Nanobody variants against a putative transcriptional regulator

The target was a putative transcriptional regulator with C-terminal CBS domains, from Alphaproteobacteria.

Target sequence: MDMRKLVGRNARKIREKAGLTQEQLAEISGFSQQYISGLEKGRRNPTIVTLYELASALRVNHVELVRPDEQD

Starting nanobody, numbered sequentially along the chain: EVQLVESGGGLVQPGGSLTLSCAASGFTFSESNMAWYRQAPGKKRELVAGIFFSGLIKYADSVKGRFTISRDNAKNSVYLQMNSLRAEDTAVYYCAAWVLLDRRYYVLRIYWGQGTLVTVSS

Predicted complex (target, then binder):
């Protein structure tokens, strides 16, 4: 299990369900669009605090970003 | 009907202080994320400070240590205390809320106030 790819898939799913582009999520969260793109591709290793900040911006509990999905 | 009404903008001298207020109605305030954004002439709108439903607070690097965001859920209000103001802080400041309209289908909507002008000038 690659936790970075799992987090990336969860973040993308939640963002898309909210109807947000990566640029819109960047504006909401204060992260750069480049950071969000890399995170969703599993290229970033976010801290626990970063996950909490992103989840808060998306209006979900931070556990949803680490929740195992069917791919794992 | 969602409404966000900013107040407290004005003209201040460099080094001065100002408190912005935003009164909110038409949604469950305690469950929303609230934020202050600003837009200076010729620049993109930027996040200044956010205070999220979770209790998380975020600041832009340019305002850390000078600005403080707070909320009062009993008054459906969010505040921005701005200290040590600089000419670069001159902008229209916007209150924003992103509100979860439907938990089942996860419908998230962003609402904006009309803005309040802050001018920092000698």
């Amino acid at each position: 299990m690659d936790m970075r790819k799992l987090v990336g898939r969860n973040a993308r799913k939640i963002r898309e369900k909210a109807g947000l582009t990566q640029e819109q999520l960047a504006e909401i969260s204060g992260f750069s669009q480049q950071y969000i793109s890399g995170l969703e591709k599993g290229r970033r290793n976010p801290t626990i605090v970063t996950l909490y900040e992103l989840a808060s911006a998306l209006r979900v509990n931070h556990v949803e970003l680490v929740r195992p999905d069917e791919q794992d | 009907e969602v409404q966000l009404v900013e107040s407290g903008g004005g003209l201040v001298q460099p080094g001065g202080s100002l408190t912005l207020s935003c009164a909110a109605s038409g949604f469950t305030f305690s469950e929303s994320n609230m934020a202050w954004y600003r837009q200076a002439p010729g620049k993109k709108r930027e996040l200044v400070a956010g205070i999220f439903f979770s209790g998380l607070i975020k600041y832009a690097d340019s305002v850390k240590g000078r600005f403080t965001i707070s909320r009062d859920n009993a008054k459906n209000s969010v505040y921005l205390q701005m200290n040590s103001l600089r000419a670069e802080d001159t902008a229209v400041y916007y209150c924003a809320a992103w509100v979860l309209l439907d938990r089942r289908y996860y419908v998230l909507r962003i609402y904006w106030g009309q803005g309040t002008l802050v001018t920092v000038s000698s």

All structures were computed models of the target with the binder, and all outcomes were predictions drawn from them, not measurements.

The first variant, F52N+F53M in CDR2, ranked far lower than the starting design, which remained the baseline. Binder F52 had rested against target S56 and A57, and F53 against target S56 and R59. The variant could not be placed reliably on the target. Lost hydrophobic cover at the end of this target helix was a plausible cause, but neither mutation could be blamed individually.

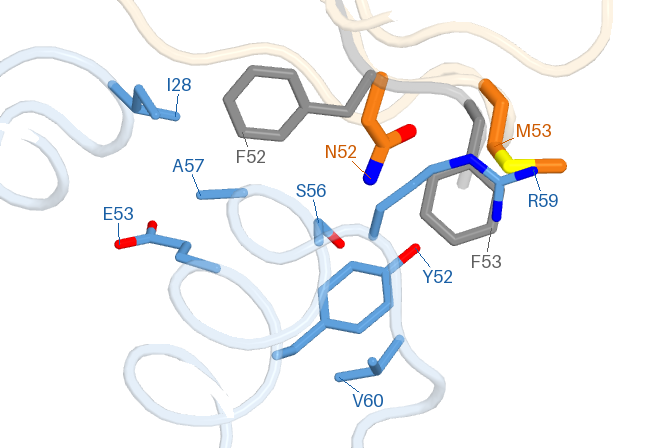
F52N+F53M laid onto the starting pose near target S56, A57 and R59, with old side chains gray, new ones orange and target residues blue. Here and below, any dashes link polar atoms that lie close in one sampled model; the description keeps to bonds found in a majority of the models.

S32Q in CDR1 ranked higher and became the baseline. Serine had made no lasting contact, while the longer glutamine just reached target R59. Elsewhere, binder Y37 gained packing with target I28 and binder F53 with target V60, although hydrogen bonds to target E27 and Y52 and packing against A57 were lost. The added polar reach may have helped, but the mixed changes left the cause uncertain.

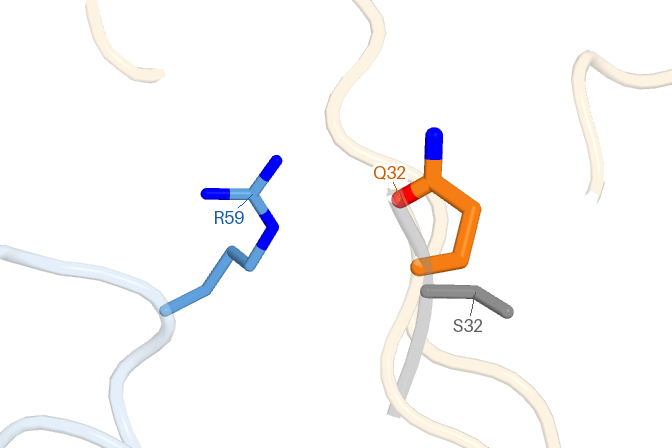
S32Q beside target R59.

With W98R+Y106G in CDR3, the design ranked far lower. Binder W98 had covered target I28 and hydrogen-bonded to the backbone of A57. Binder Y106 had lain against target I14, K17, A18 and V60, with a hydrogen bond to the L58 backbone. No dependable pose emerged for the variant. A charge beside nonpolar I28 or a loop loosened by glycine could have been responsible.

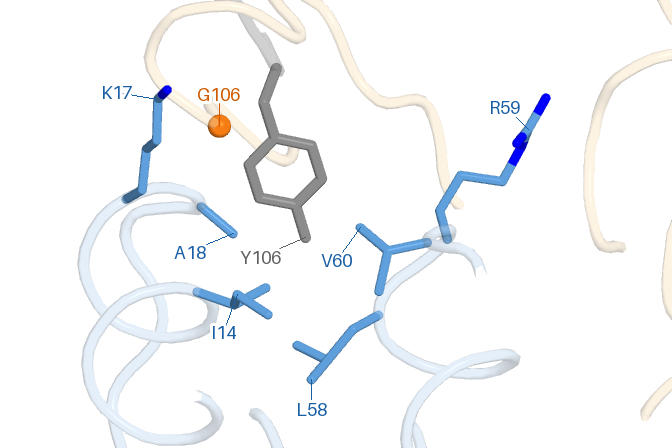
Y106G superimposed on the baseline pose, with target I14, K17, A18, L58 and V60.

L56R in CDR2 ranked far below the baseline. The leucine had sat against target Y52, E53 and S56, along one face of a helix. Arginine might in principle have paired with E53, but the modeled complex was too uncertain to read. The site appeared to suit a nonpolar side chain better than a long, charged one.

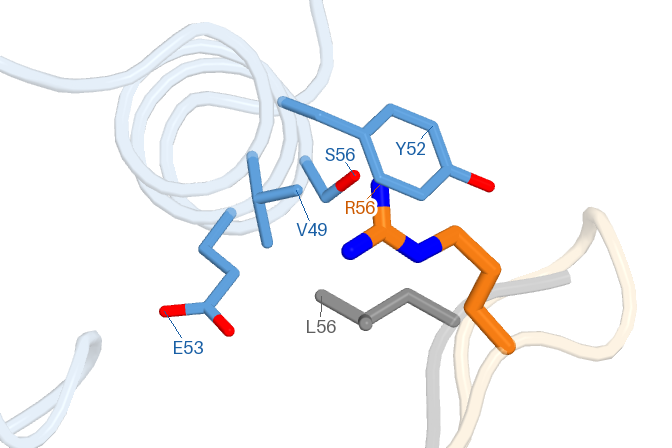
L56R laid onto the baseline pose beside target Y52, E53 and S56.

R103P in CDR3 left the ranking about the same and was not kept. Binder R103 had placed its positive charge near target R59, and proline made no consistent contact. Removing the like charge brought no clear benefit, which suggested that the repulsion was minor or that proline had an offsetting cost.

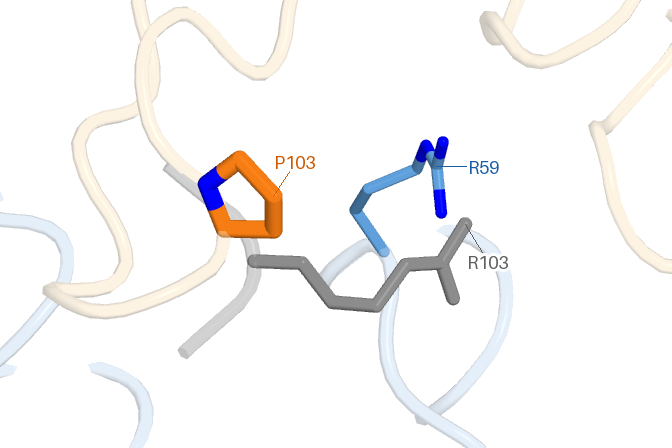
R103P and target R59.

F53V+W98I, spanning CDR2 and CDR3, ranked higher, and both mutations joined S32Q in the baseline. Binder F53 had packed against target S56, R59 and V60, whereas valine only grazed R59. Binder I98 kept the tryptophan's contact with target I28 but not its hydrogen bond to the A57 backbone. Binder Y37 shifted from target I28 back to its hydrogen bond with the E27 backbone, while binder F52 and S54 recovered their packing with target A57 and hydrogen bond to target Y52, respectively. Smaller branched side chains may have let the neighbors settle, though neither mutation was tested alone.

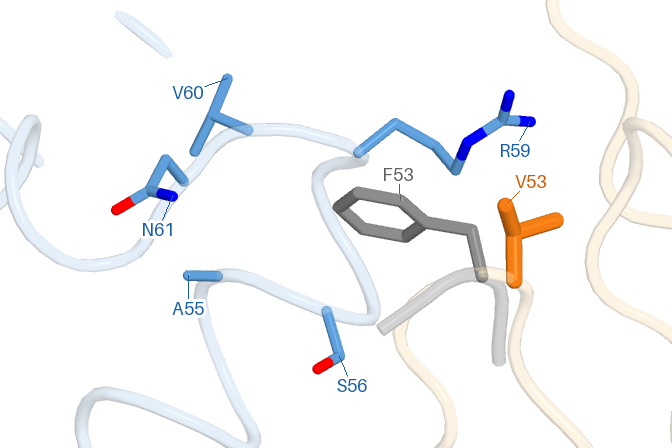
F53V among target S56, R59 and V60.

Y106Q in CDR3 ranked above that baseline and was carried forward. The tyrosine's packing against target I14, K17, A18 and V60 and its hydrogen bond to L58 gave way to glancing contacts with K17, A18, L58, R59 and V60. These weaker contacts did not explain the gain, but the aromatic ring was evidently dispensable in the model.

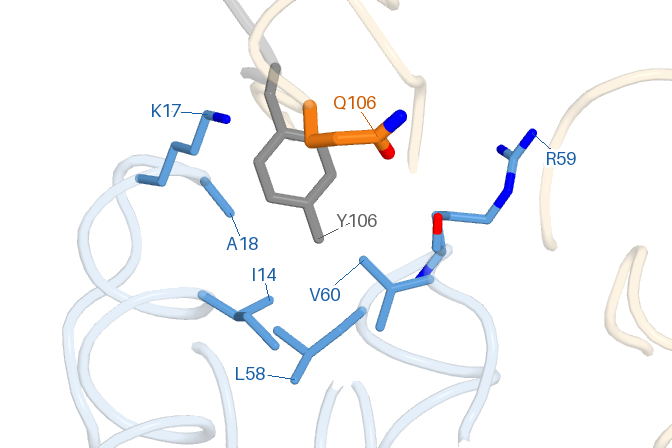
Y106Q with target I14, K17, A18, L58, R59 and V60.

The CDR2 variant S54Y ranked far lower. Serine had fitted closely against target Y52, hydrogen-bonding to it through the backbone and to both Y52 and S56 through its hydroxyl. Tyrosine retained only the backbone bond. Binder F52 also lost its packing with target A57, and binder L56 with target S56. The ring probably held its hydroxyl too far out to replace serine's and disturbed the neighboring residues.

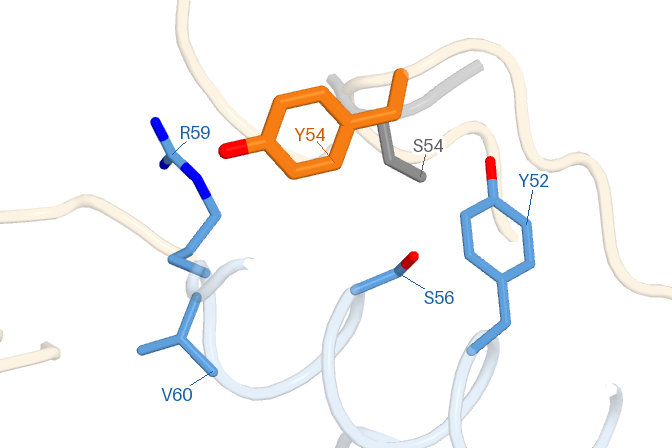
S54Y next to target Y52 and S56.

Q32Y in CDR1 fell far below the baseline in rank. In the current baseline, binder Q32 formed a hydrogen bond with target R59. The tyrosine variant had no trustworthy placement to compare. A flexible amide is a good acceptor for arginine, and a rigid ring may have been unable to reproduce that geometry.

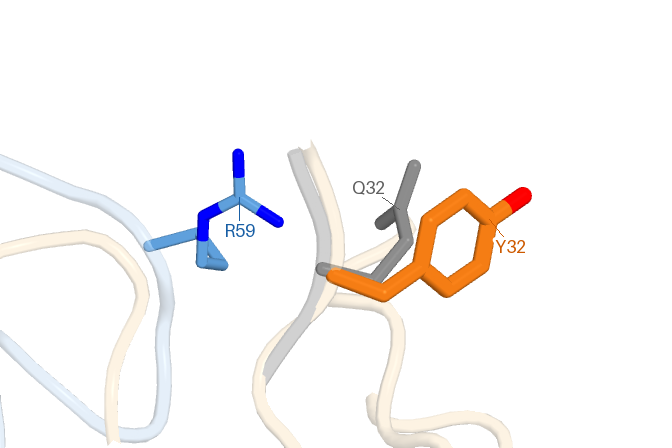
Q32Y overlaid on the baseline pose near target R59.

Y105W in CDR3 ranked about level with the baseline and was set aside. Both tyrosine and tryptophan only brushed target K17. Exchanging one aromatic residue for another at this edge of the interface seemed to matter little.

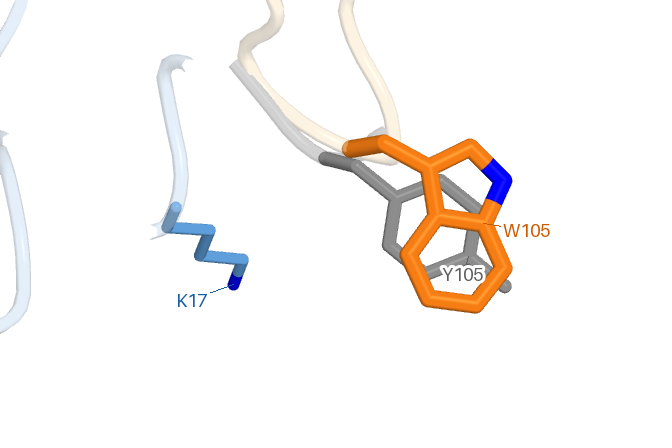
Y105W beside target K17.

Q32W in CDR1 ranked far lower. It removed the amide that hydrogen-bonded to target R59, and the model found no convincing arrangement for the complex. Tryptophan is bulky and has no comparable acceptor. Together with Q32Y, the result suggested that large rings fitted poorly here.

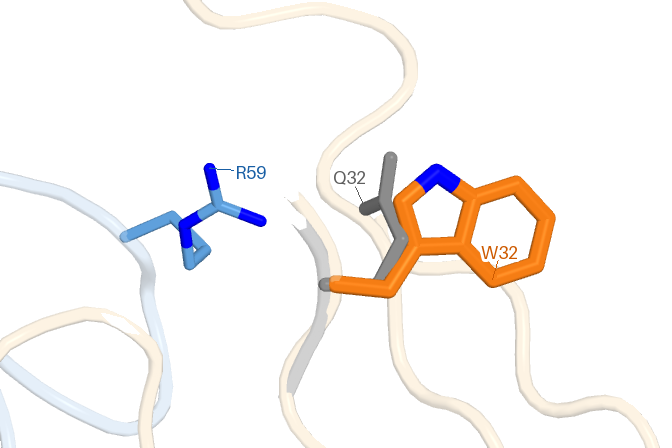
Q32W laid onto the baseline pose, with target R59.

Combining CDR2 and CDR3 mutations in S54Y+Y105H gave a much lower rank. Binder Y54 lost the serine's hydrogen bonds and only skimmed target Y52, while binder H105, like the tyrosine before it, hardly met target K17. Packing also disappeared between binder L56, K58 and L108 and target S56, E53 and L20, respectively. Because S54Y alone had ranked far lower, it was the likelier cause, and the effect of Y105H remained unknown.

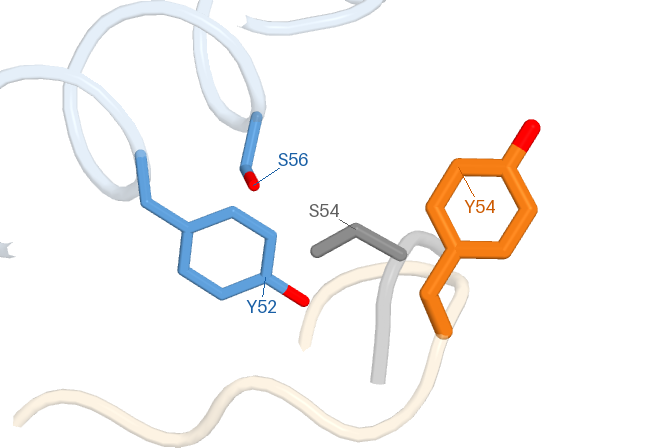
S54Y from the paired variant, with target Y52 and S56.

For S54N in CDR2, the ranking was essentially unchanged, and serine stayed. Asparagine kept side-chain hydrogen bonds to target Y52 and S56. It gave up the backbone bond and packing with Y52, and binder L56 lost its packing with target S56. A small polar group able to engage both partners appeared sufficient.

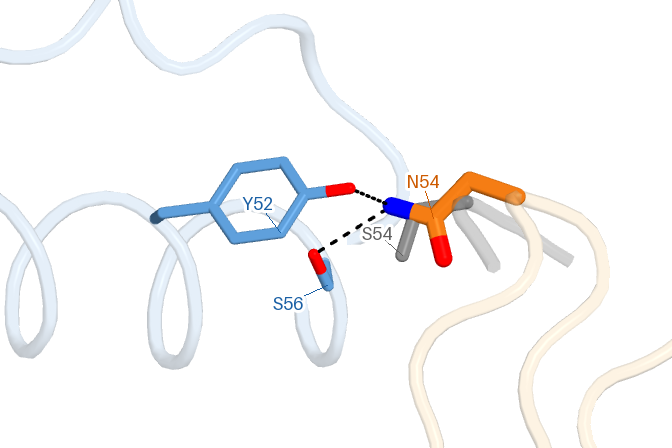
S54N alongside target Y52 and S56.

S54V, at the same position, ranked lower. Valine has no side-chain donor or acceptor, and it made only faint contact with target Y52 and S56. Binder V53 and L56 lost packing with target R59 and S56, respectively, though binder I110 gained some with target Q24. Set against asparagine, this pointed to a need for hydrogen bonding as well as small size.

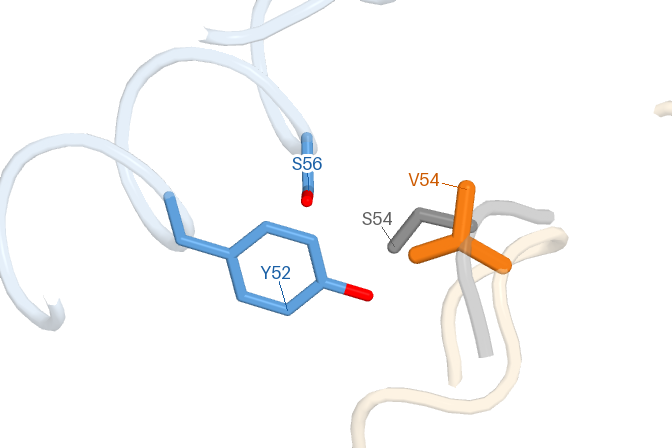
S54V near target Y52 and S56.

L56V in CDR2 ranked below the baseline. Valine still met target Y52, E53 and S56, as leucine had. However, binder V53, S54 and K58 lost packing with target R59, Y52 and E53, respectively, while binder Q106 gained it with target V60. The shorter side chain may have kept its own contacts at the expense of the surrounding loop's fit.

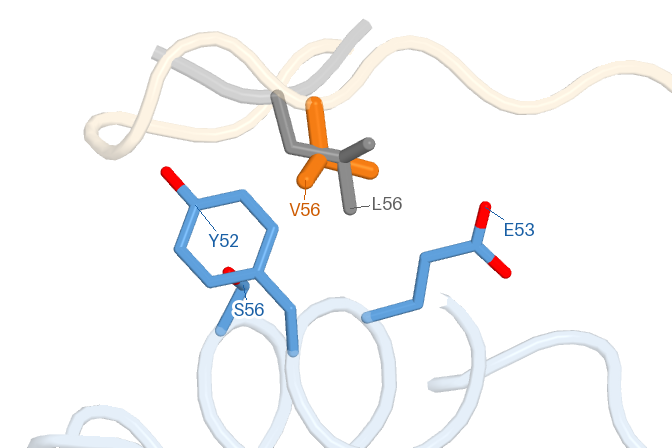
L56V against target Y52, E53 and S56.

The CDR3 mutation L100W ranked far lower. Leucine and tryptophan both lay against target R59, and binder Q106 gained a hydrogen bond to target K17. The contacts did not account for so large a drop, although the extra bulk may have been hard to accommodate.

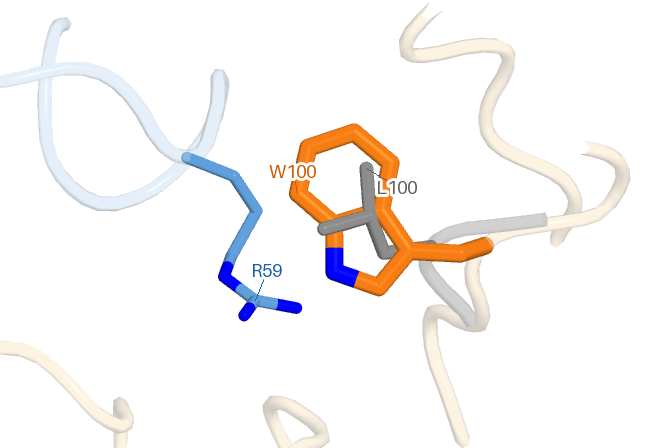
L100W with target R59.

Y105T in CDR3 ranked higher and was kept. Threonine touched target K17 as lightly as tyrosine had, but neighboring binder Q106 now packed against that lysine, and binder L108 lost its packing with target L20. Any benefit was probably indirect, perhaps through the smaller, branched residue adjusting the loop's shape.

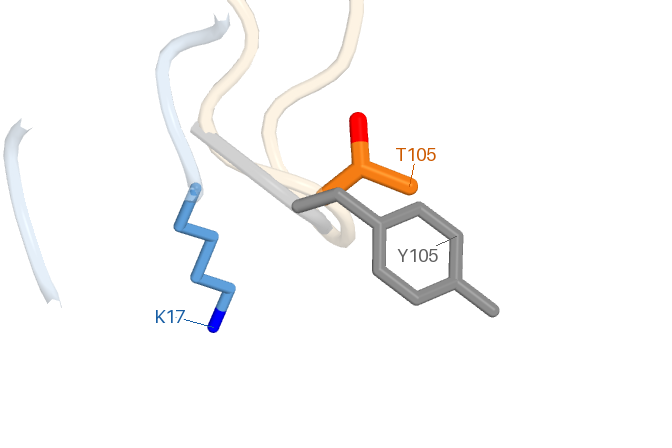
Y105T next to target K17.

The best design overall carried S32Q+F53V+W98I+Y105T+Y106Q. It ranked far higher than the start, and its interface was predicted with confidence.

Final sequence: EVQLVESGGGLVQPGGSLTLSCAASGFTFSEQNMAWYRQAPGKKRELVAGIFVSGLIKYADSVKGRFTISRDNAKNSVYLQMNSLRAEDTAVYYCAAIVLLDRRTQVLRIYWGQGTLVTVSS

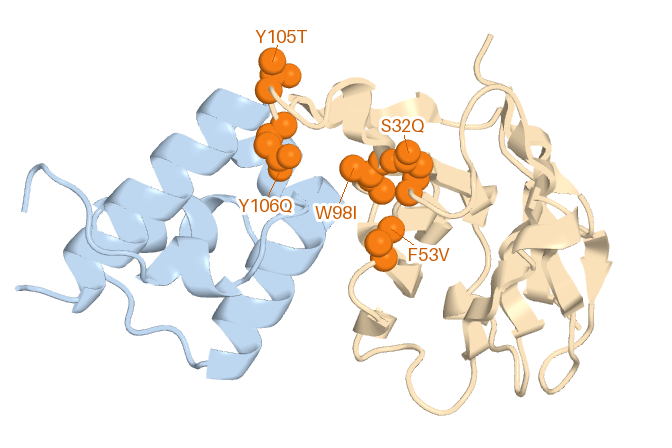
The whole final complex, with the target pale blue, the binder pale orange and side chains that differ from the start as orange spheres.

Against the target helix bearing Y52, E53, S56 and A57, the predictions favored a closely fitting CDR2. Binder position 54 needed a small hydrogen-bonding residue, serine or asparagine, and position 56 did better with leucine than with valine or arginine. Binder F52 and the salt bridge from binder K58 to target E53 completed this patch, although neither was tested alone. Around target R59, the preferred binder residues were glutamine at 32 and leucine at 100. Binder V53 and I98, against target R59 and I28 respectively, were favored as a pair over the original aromatics. Near target K17, polar T105 and Q106 in the binder each outranked tyrosine.

Other contacts in the best model were never varied: framework Y37, R45 and W112 met target E27, binder L108 lay against target A18, L58 and R59, and binder I110 covered target I28. The predictions argued most strongly against large rings at binder positions 32, 54 and 100, arginine at 56, and the pairs F52N+F53M and W98R+Y106G. Overall, they favored moderately sized aliphatic side chains for packing, and polar ones of suitable reach where the target offered hydrogen bonds.